# Tuning a minibinder against a Marichromatium methylase

The most distinctive residue at this site on the Marichromatium methylase is a phenylalanine, set beside a proline in a surface loop. Nearby lie the edge of a β-strand and several arginines.

Target sequence: MLEQIEQQVDLATSRVLEIGCGNGRVTARLAARADALVALDPVQSALCAARARLPAQALVAASGERLPFAPARFDLVVFTLSLHHHRDPARALGEAARVLAPGGRVLVIEPDESGQLERVFAQLVDEGAEVAAAQRAVARCPLRLAYDAGFSGCWRFDDRSELIGSVFDHYALPEDPTAVARIDALLGPDGAARPILLEDRMRLQTLLPG

Starting 70-residue minibinder: SMLYLFTMAIIDLLQAKKVPNIISVDRENEKNIIYIEVKGKEFEVTTDYSKGLEALKEALKELEDIIENA

Here is the predicted structure of the unmutated complex.
């Protein structure tokens, strides 16, 4: 993820807003490269976890659909797997555009359903409609789409038990034997591997003013 | 907007001091309240015109005192 972001923008010279920082795992990597980073997530408990990773960055609990920042303050606004979690992704993109400085850009990073990890997650929660709505918002956005490409990551689990636990924890859901059975069927022989490696497909879109 | 000014001023201070923080912005009921958690303390700033700038000055002073004396 970080390498793909750095192909689009020089983080060292950018005032960065990350929207949807969660527990700060990606944010900590951005903070090592970006000189000025503000991280935003609406979930207070996620920011409490992020604070342990981010001792020097501003952590803002607010909605991406109603940003508490002045216009033209950031050189980069990045949605890190977060645009599809907004009730109104078009409104979130409108806010991102408003706070974007001249010469700045918005990066939208979203999951791609063709990935193995995404297909596993879909057995619990089908976010296909939310991802499609976010994509429609990008397509209708007044910002100009200048880059649009897929890329792959890899998720490593020590074994099946860690994979199952991580997937349900990701959605804060109790284990469901029917969903576990569907995941087992999807993994097949790969479910017996130690470690289990799953392809994580993502899409990066760069949006420019004007 | 007074909310935008206050939020950015608080962010700038906290980042310059390099201290762990959470800044919560509540925009419900048109009151526009900022809650600041730093060094185990939480306090609020209301950004309405009758109290906003004075409250910001006090919040910035209190944040500096907490960071320097805690």
């Amino acid at each position: 993820m970080l390498e793909q972001i750095e192909q689009q923008v020089d983080l060292a010279t950018s005032r960065v807003l990350e929207i949807g920082c969660g527990n700060g795992r990606v944010t900590a990597r951005l903070a090592a490269r970006a000189d000025a980073l503000v991280a935003l997530d609406p979930v207070q408990s996620a920011l409490c976890a992020a604070r342990a990773r981010l001792p020097a960055q501003a952590l803002v609990a607010a909605s991406g659909e109603r940003l508490p920042f002045a216009p033209a303050r950031f050189d980069l606004v990045v949605f890190t797997l977060s645009l599809h979690h907004h009730r109104d992704p078009a409104r979130a993109l409108g806010e991102a555009a408003r706070v974007l400085a001249p010469g700045g850009r918005v990066l939208v990073i979203e999951p791609d359903e063709s990935g193995q990890l995404e297909r596993v997650f879909a057995q619990l929660v089908d976010e296909g409609a939310e991802v499609a709505a976010a994509q429609r918002a990008v397509a209708r956005c007044p910002l100009r789409l200048a880059y649009d490409a897929g890329f792959s990551g890899c998720w490593r689990f020590d074994d099946r038990s860690e994979l199952i636990g991580s997937v349900f924890d990701h959605y804060a859901l109790p284990e469901d034997p029917t969903a576990v059975a569907r995941i087992d069927a999807l993994l097949g022989p790969d479910g017996a591997a130690r470690p289990i490696l799953l392809e994580d497909r993502m899409r990066l879109q760069t949006l420019l003013p004007g | 907007s007074m909310l935008y000014l206050f939020t950015m001023a608080i962010i700038d201070l906290l980042q310059a001091k390099k201290v762990p923080n959470i800044i919560s912005v509540d925009r419900e009921n048109e009151k526009n309240i900022i809650y600041i958690e730093v060094k185990g303390k939480e306090f609020e700033v209301t950004t309405d015109y009758s109290k906003g700038l004075e409250a910001l000055k006090e919040a910035l002073k209190e944040l500096e005192d907490i960071i320097e004396n805690a």

Every structure and every change in binding described here is a computational prediction, not an experimental observation.

At the start, the binder's first helix rests Tyr4, Thr7, Met8 and Ile11 against that phenylalanine, target Phe69. Its first strand pairs with the target's strand, the backbones of binder Ile23 and Val25 hydrogen-bonding along target Leu59 to Ala61. Each round modifies the baseline, meaning the best design so far.

## Round 1: Tyr4→Ser

Binder Tyr4, early in the first helix, lies against target Pro68, Phe69, Ala70 and Arg98. With serine there, predicted affinity is lower, and the starting design remains the baseline.

Ser4 hydrogen-bonds to the Phe69 backbone and still touches Phe69 and Ala70, but no longer reaches Pro68 or Arg98. The new bond probably cannot make up for the surface the ring covered.

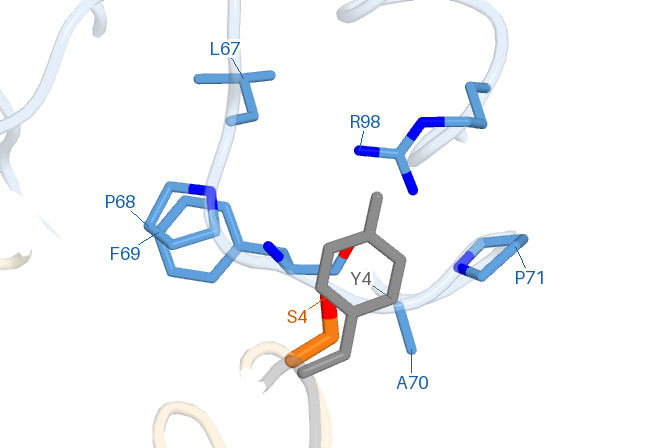
Tyr4→Ser, with the old side chain in gray, the new one in orange, and target residues including Pro68, Phe69 and Arg98 in blue. Throughout, dashed lines are the polar contacts of just the one model drawn; the text follows the consensus of the predictions, so the two can differ.

## Round 2: Arg27→Glu

From the loop after the binder's first strand, Arg27 hydrogen-bonds with target Arg66 and the Leu67 backbone, while bringing its positive charge close to that of Arg66. The glutamate version is more likely to bind, by the model, and becomes the baseline.

Glu27 still lies against Arg66 and now forms a salt bridge with it. Turning repulsion into attraction is the likely gain, apparently outweighing contacts lost at binder Thr7 and Ser24.

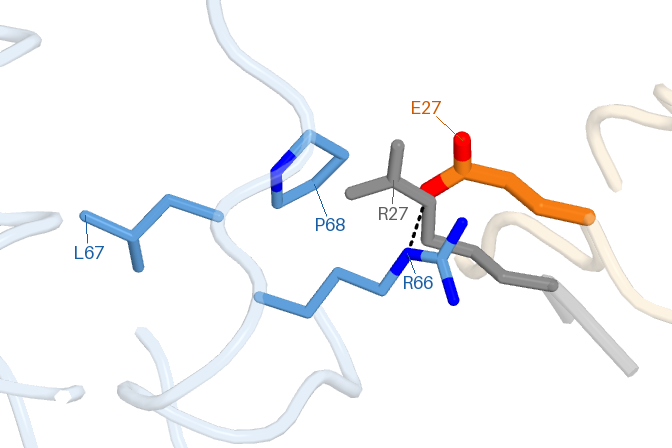
Arg27→Glu beside target Arg66, Leu67 and Pro68.

## Round 3: Glu27→Lys

Lysine now takes the place of binder Glu27, the salt-bridge partner of target Arg66. The result is inferior by the score, so glutamate stays.

Lys27 hardly meets Arg66. Although binder Thr7 regains its contacts with the target loop, the salt bridge is gone, which supports reading position 27 as a matter of charge.

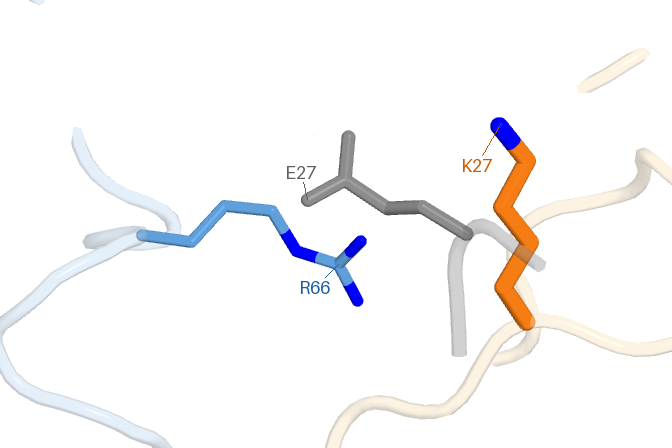
Glu27→Lys next to target Arg66.

## Round 4: Lys18→Ile, Asn21→Ile and Glu37→Lys

In the binder, loop residue Lys18 touches target Ala56, Asn21 on the first strand hydrogen-bonds to the backbone of target Gln57 and Leu59, and Glu37 on the second strand pairs with target Arg51. Replacing all three makes predicted affinity far lower, and none is kept.

The model cannot place this binder with confidence. Isoleucine has no side-chain amide for hydrogen bonding, and lysine could repel Arg51, but the blame cannot be assigned to any single replacement.

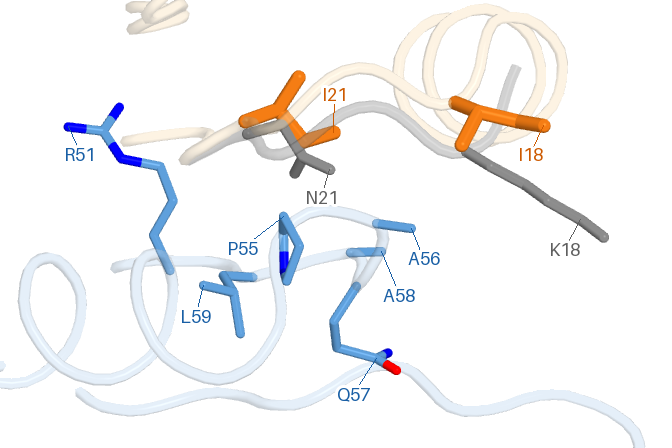
Asn21→Ile and Lys18→Ile near target Ala56, Gln57 and Leu59.

## Round 5: Asn21→Arg

Here binder Asn21, which bonds to the backbone of target Gln57 and Leu59, is changed alone. By the model, the variant is less likely to bind, and the baseline holds.

Arg21 bonds to the backbone of target Ala56 instead and leans on Gln57, while binder Ile11 loses touch with target Ala58 and Phe69. Asparagine's short amide seems better matched to the spacing of this strand edge.

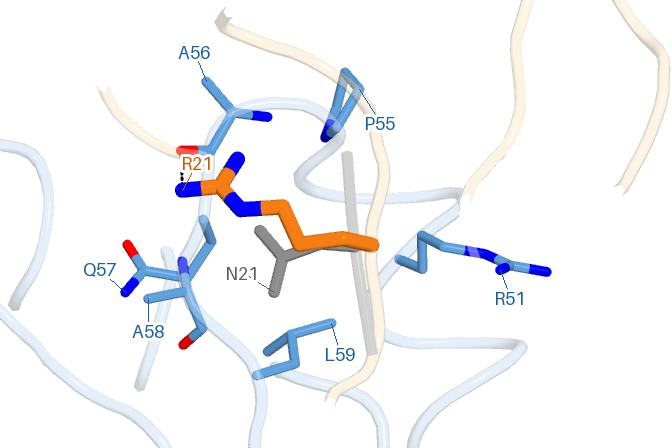
Asn21→Arg with target Arg51 and the stretch from Pro55 to Leu59.

## Round 6: Val19→Glu

Binder Val19 sits in the loop between the first helix and first strand, only grazing target Pro55. Glutamate here is far inferior by the score and is dropped.

Glu19 makes just as little contact, so its own interactions do not explain the loss. Elsewhere, binder Ile11 loses target Ala58 and Phe69, and binder Lys18 loses Ala56, while the start of the helix gains contacts. Perhaps valine helps set the angle between helix and strand.

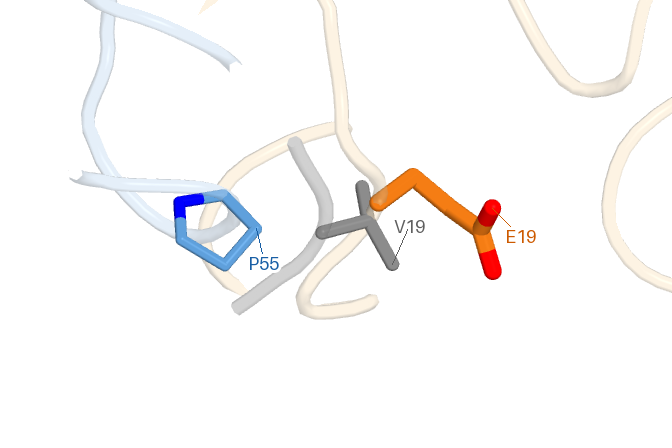
Val19→Glu near target Pro55.

## Round 7: Tyr4→Leu, Ile22→Pro and Glu27→Ala

Binder Tyr4 covers target Pro68, Phe69 and Ala70, and Glu27 pairs with target Arg66. Ile22, on the binder's first strand, nestles among target Leu47, Cys48, Arg51 and Leu59. The triple replacement is much less likely to bind, by the model, and is discarded.

No reliable bound arrangement emerges. Proline generally disrupts strands and alanine cannot form a salt bridge, though neither effect is separated from the other or from that of Leu4.

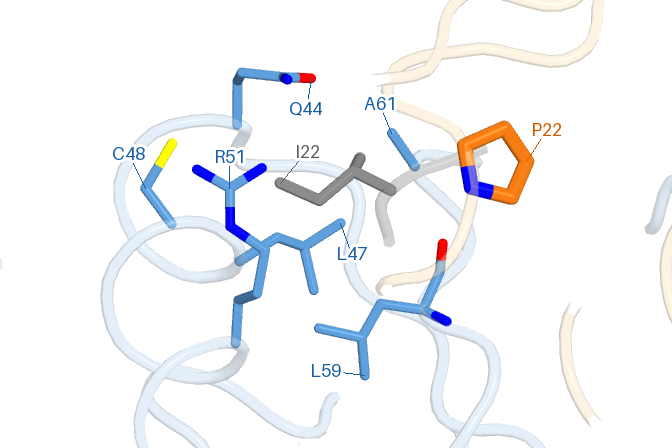
Ile22→Pro, overlaid on the earlier design's pose, with target Leu47, Cys48, Arg51 and Leu59.

## Round 8: Val19→Ala, Ile22→Thr and Ser24→Thr

Binder Val19 and Ser24 only brush target Pro55 and Ala61, respectively, whereas Ile22 fits between the target's helix and Leu59. Predicted affinity comes out far lower, leaving the baseline unchanged.

Again the model finds no convincing placement. A smaller, polar threonine may suit the largely nonpolar surroundings of position 22 poorly, but position 19 has already proved sensitive by itself, so the cause remains open.

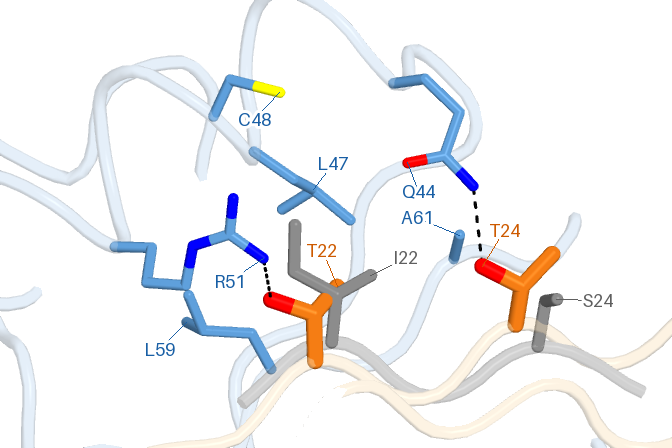
Ile22→Thr and Ser24→Thr with target residues including Gln44, Leu47, Leu59 and Ala61.

## Round 9: Tyr4→Asp, Gln15→Asp and Pro20→Val

On the binder's first helix, Tyr4 lies over the target's Phe69 loop and Gln15 touches target Ala58. Pro20, in the following loop, meets target Arg51 and Pro55. This combination is inferior by the score and is not carried forward.

Asp4 forms a salt bridge with target Arg66 and a hydrogen bond to the Phe69 backbone, but gives up Ala70. Asp15 scarcely reaches Ala58, Val20 trades Pro55 for Ala56, and binder Glu37 loses its salt bridge to Arg51. Together the losses seem to outweigh the new polar contacts.

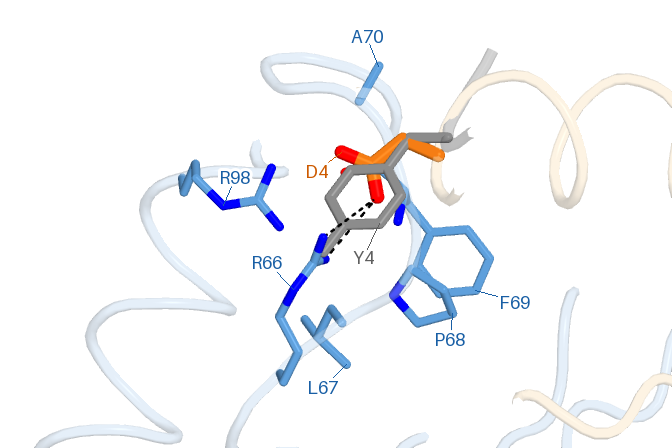
Tyr4→Asp with target residues including Arg66, Pro68, Phe69 and Ala70.

## Round 10: Ile11→Leu

From the middle of the binder's first helix, Ile11 presses against target Val38, Ala58 and Phe69. With its isomer leucine, predicted affinity is far lower, so isoleucine stays.

Leu11 keeps Phe69 but contacts target Val60 in place of Val38 and Ala58. Binder Asn21 also loses its hydrogen bond to target Leu59. Since size and hydrophobicity hardly change, shape is the likely cause: isoleucine branches closer to the backbone and seems to fill this patch better.

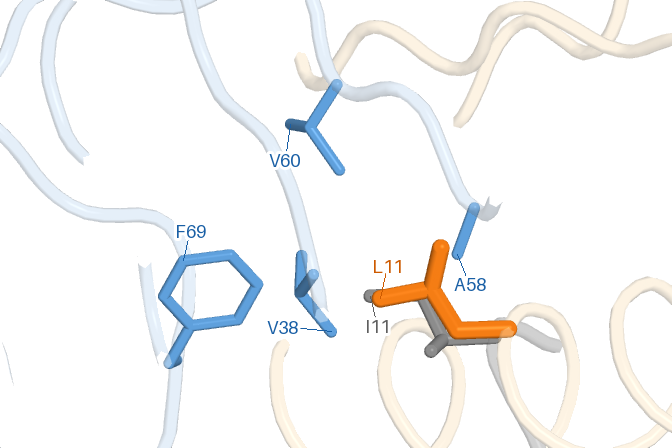
Ile11→Leu among target Val38, Ala58, Val60 and Phe69.

## Round 11: Tyr4→Met

Methionine replaces binder Tyr4, which in this baseline touches target Pro68, Phe69 and Ala70. The design is superior by the score, and Met4 joins Glu27 in the baseline.

Met4 keeps those partners, while binder Leu3 and Thr7 settle onto the same target loop. A long, flexible, nonpolar side chain may let the helix seat more closely here, even though binder Met8 parts from target Arg73 and binder Glu37 loses its salt bridge.

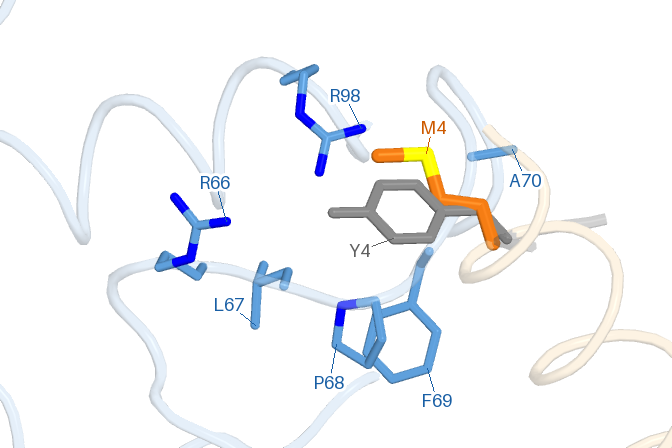
Tyr4→Met against target Pro68, Phe69 and Ala70.

## Round 12: Gln15→Met

Binder Gln15, near the end of the first helix, rests on target Ala58. Methionine leaves predicted affinity about the same, and the baseline keeps glutamine.

Met15 reaches target Ala36 as well as Ala58. That small addition of nonpolar contact appears insufficient to matter on its own.

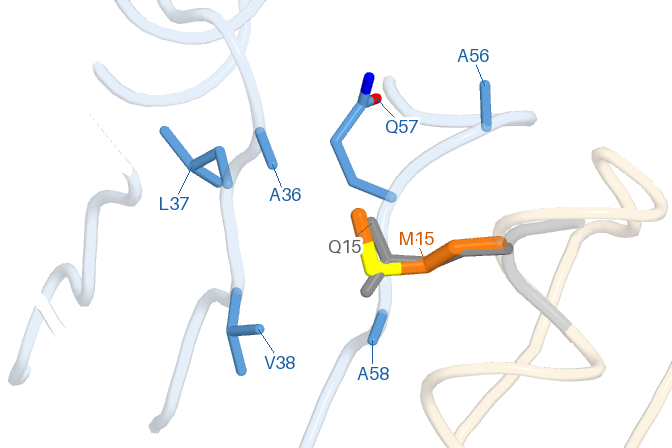
Gln15→Met near target Ala36, Gln57 and Ala58.

## Round 13: Met4→Tyr, Gln15→Met and Glu27→Tyr

Binder Met4 lies on target Pro68, Phe69 and Ala70, Gln15 touches target Ala58, and Glu27 holds the salt bridge to target Arg66. By the model, this variant is far less likely to bind, and it is set aside.

Tyr4 adds target Pro71 and Arg98, Met15 adds Ala36 and Gln57, and Tyr27 hydrogen-bonds to the Arg66 backbone. However, the Arg66 salt bridge disappears, as does the backbone pairing of binder Val25 with target Ala61. Those losses plausibly dominate, although no replacement is tested alone here.

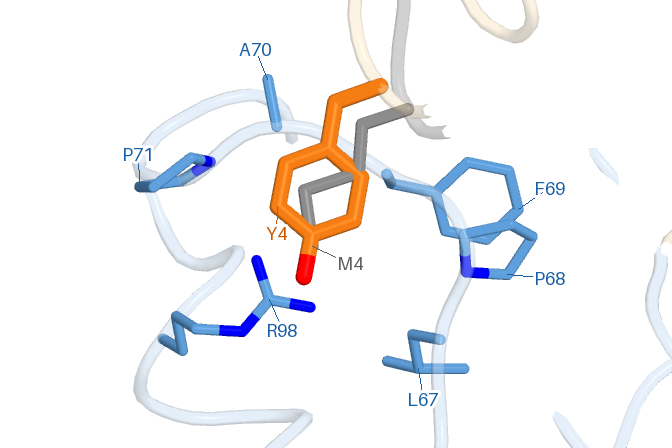
Met4→Tyr with target residues including Phe69, Pro71 and Arg98.

## Round 14: Met4→Tyr, Gln15→Met and Asn32→Leu

Binder Met4, on the target's Phe69 loop, and Gln15, on target Ala58, change again. This time they are joined by Asn32, a residue of the binder's second strand with no lasting target contact. Predicted affinity is higher, and all three replacements enter the baseline.

Tyr4 covers the loop and both touches and hydrogen-bonds to target Arg98, while Met15 spans target Ala36, Gln57 and Ala58. Leu32 makes no steady contact, so any contribution from it is probably indirect. Keeping Glu27 may explain the contrast with round 13, but position 32 differs too, and the credit belongs to the combination.

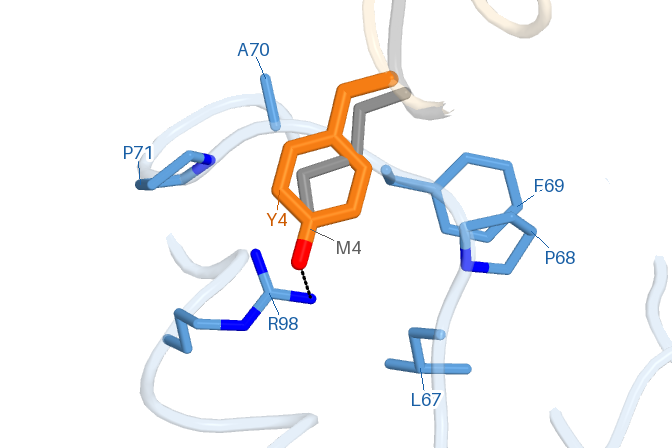
Met4→Tyr beside target Pro68, Phe69, Ala70 and Arg98.

## Round 15: Asn21→Glu, Glu37→Gln and Glu42→Pro

Binder Asn21 bonds to the backbone of target Gln57 and Leu59. Binder Glu37 now only skims target Arg51, whose salt-bridge partner is Glu42 on the binder's third strand. The variant is far inferior by the score, so the baseline stands.

Glu21 makes backbone hydrogen bonds with Arg51 and Leu59 and touches target Ala58, which binder Ile11 and Met15 both lose. Neither Gln37 nor Pro42 stays in contact with the target. The missing amide, the lost salt bridge and a proline within a strand could each contribute.

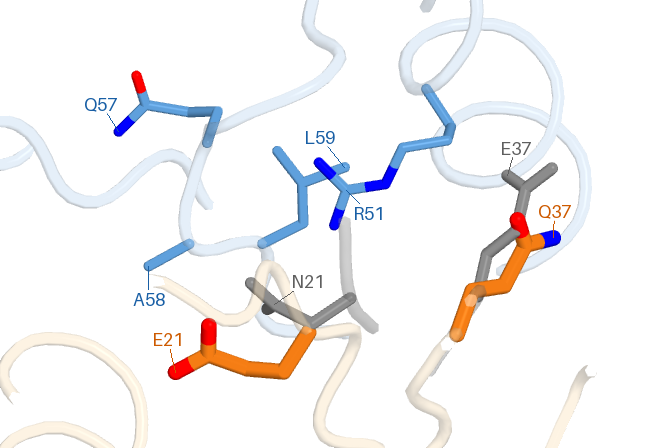
Asn21→Glu and Glu37→Gln with target Arg51, Gln57, Ala58 and Leu59.

## The resulting design: Gln15→Met, Arg27→Glu and Asn32→Leu

The best design overall comes from round 14, with position 4 back at its original tyrosine. Its predicted affinity is far higher than that of the starting design, and the model is confident about the interface.

Final sequence: SMLYLFTMAIIDLLMAKKVPNIISVDEENEKLIIYIEVKGKEFEVTTDYSKGLEALKEALKELEDIIENA

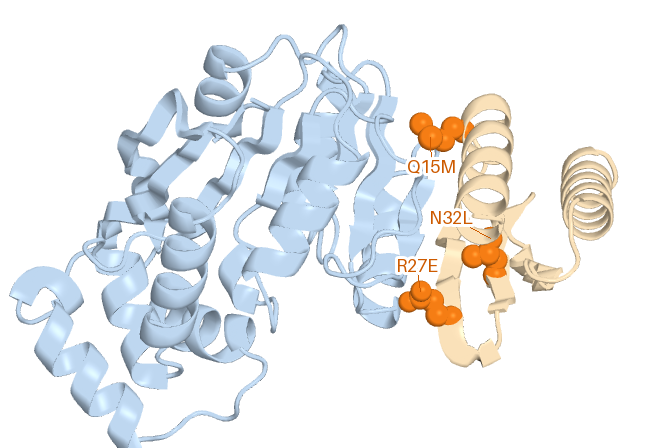
The whole final complex, with the target in pale blue, the binder in pale orange, and side chains that differ from the start as orange spheres.

## What this target wants from a binder

The predictions favor a helix that lays nonpolar side chains over target Phe69 and its neighbors. Binder position 11 is exacting, with isoleucine strongly preferred even to leucine. Position 4 does well with a large side chain, either methionine or tyrosine, and worse with serine. Position 15 accepts glutamine or methionine.

They also favor an intact binder strand, paired to the target through the backbones of Ile23 and Val25. Alongside, Asn21 supplies a short amide for the target's backbone, and Ile22 supplies nonpolar bulk against the target's helix, though it is never replaced alone. Acidic residues suit the flanking target arginines, most clearly binder Glu27 opposite Arg66, and more tentatively Glu37 or Glu42 opposite Arg51.

By the model, the things to avoid in the binder are a positive charge at position 27, arginine at 21 and glutamate at 19, even though that last position hardly meets the target. Strand prolines also look risky, although they appear only in combination with other replacements.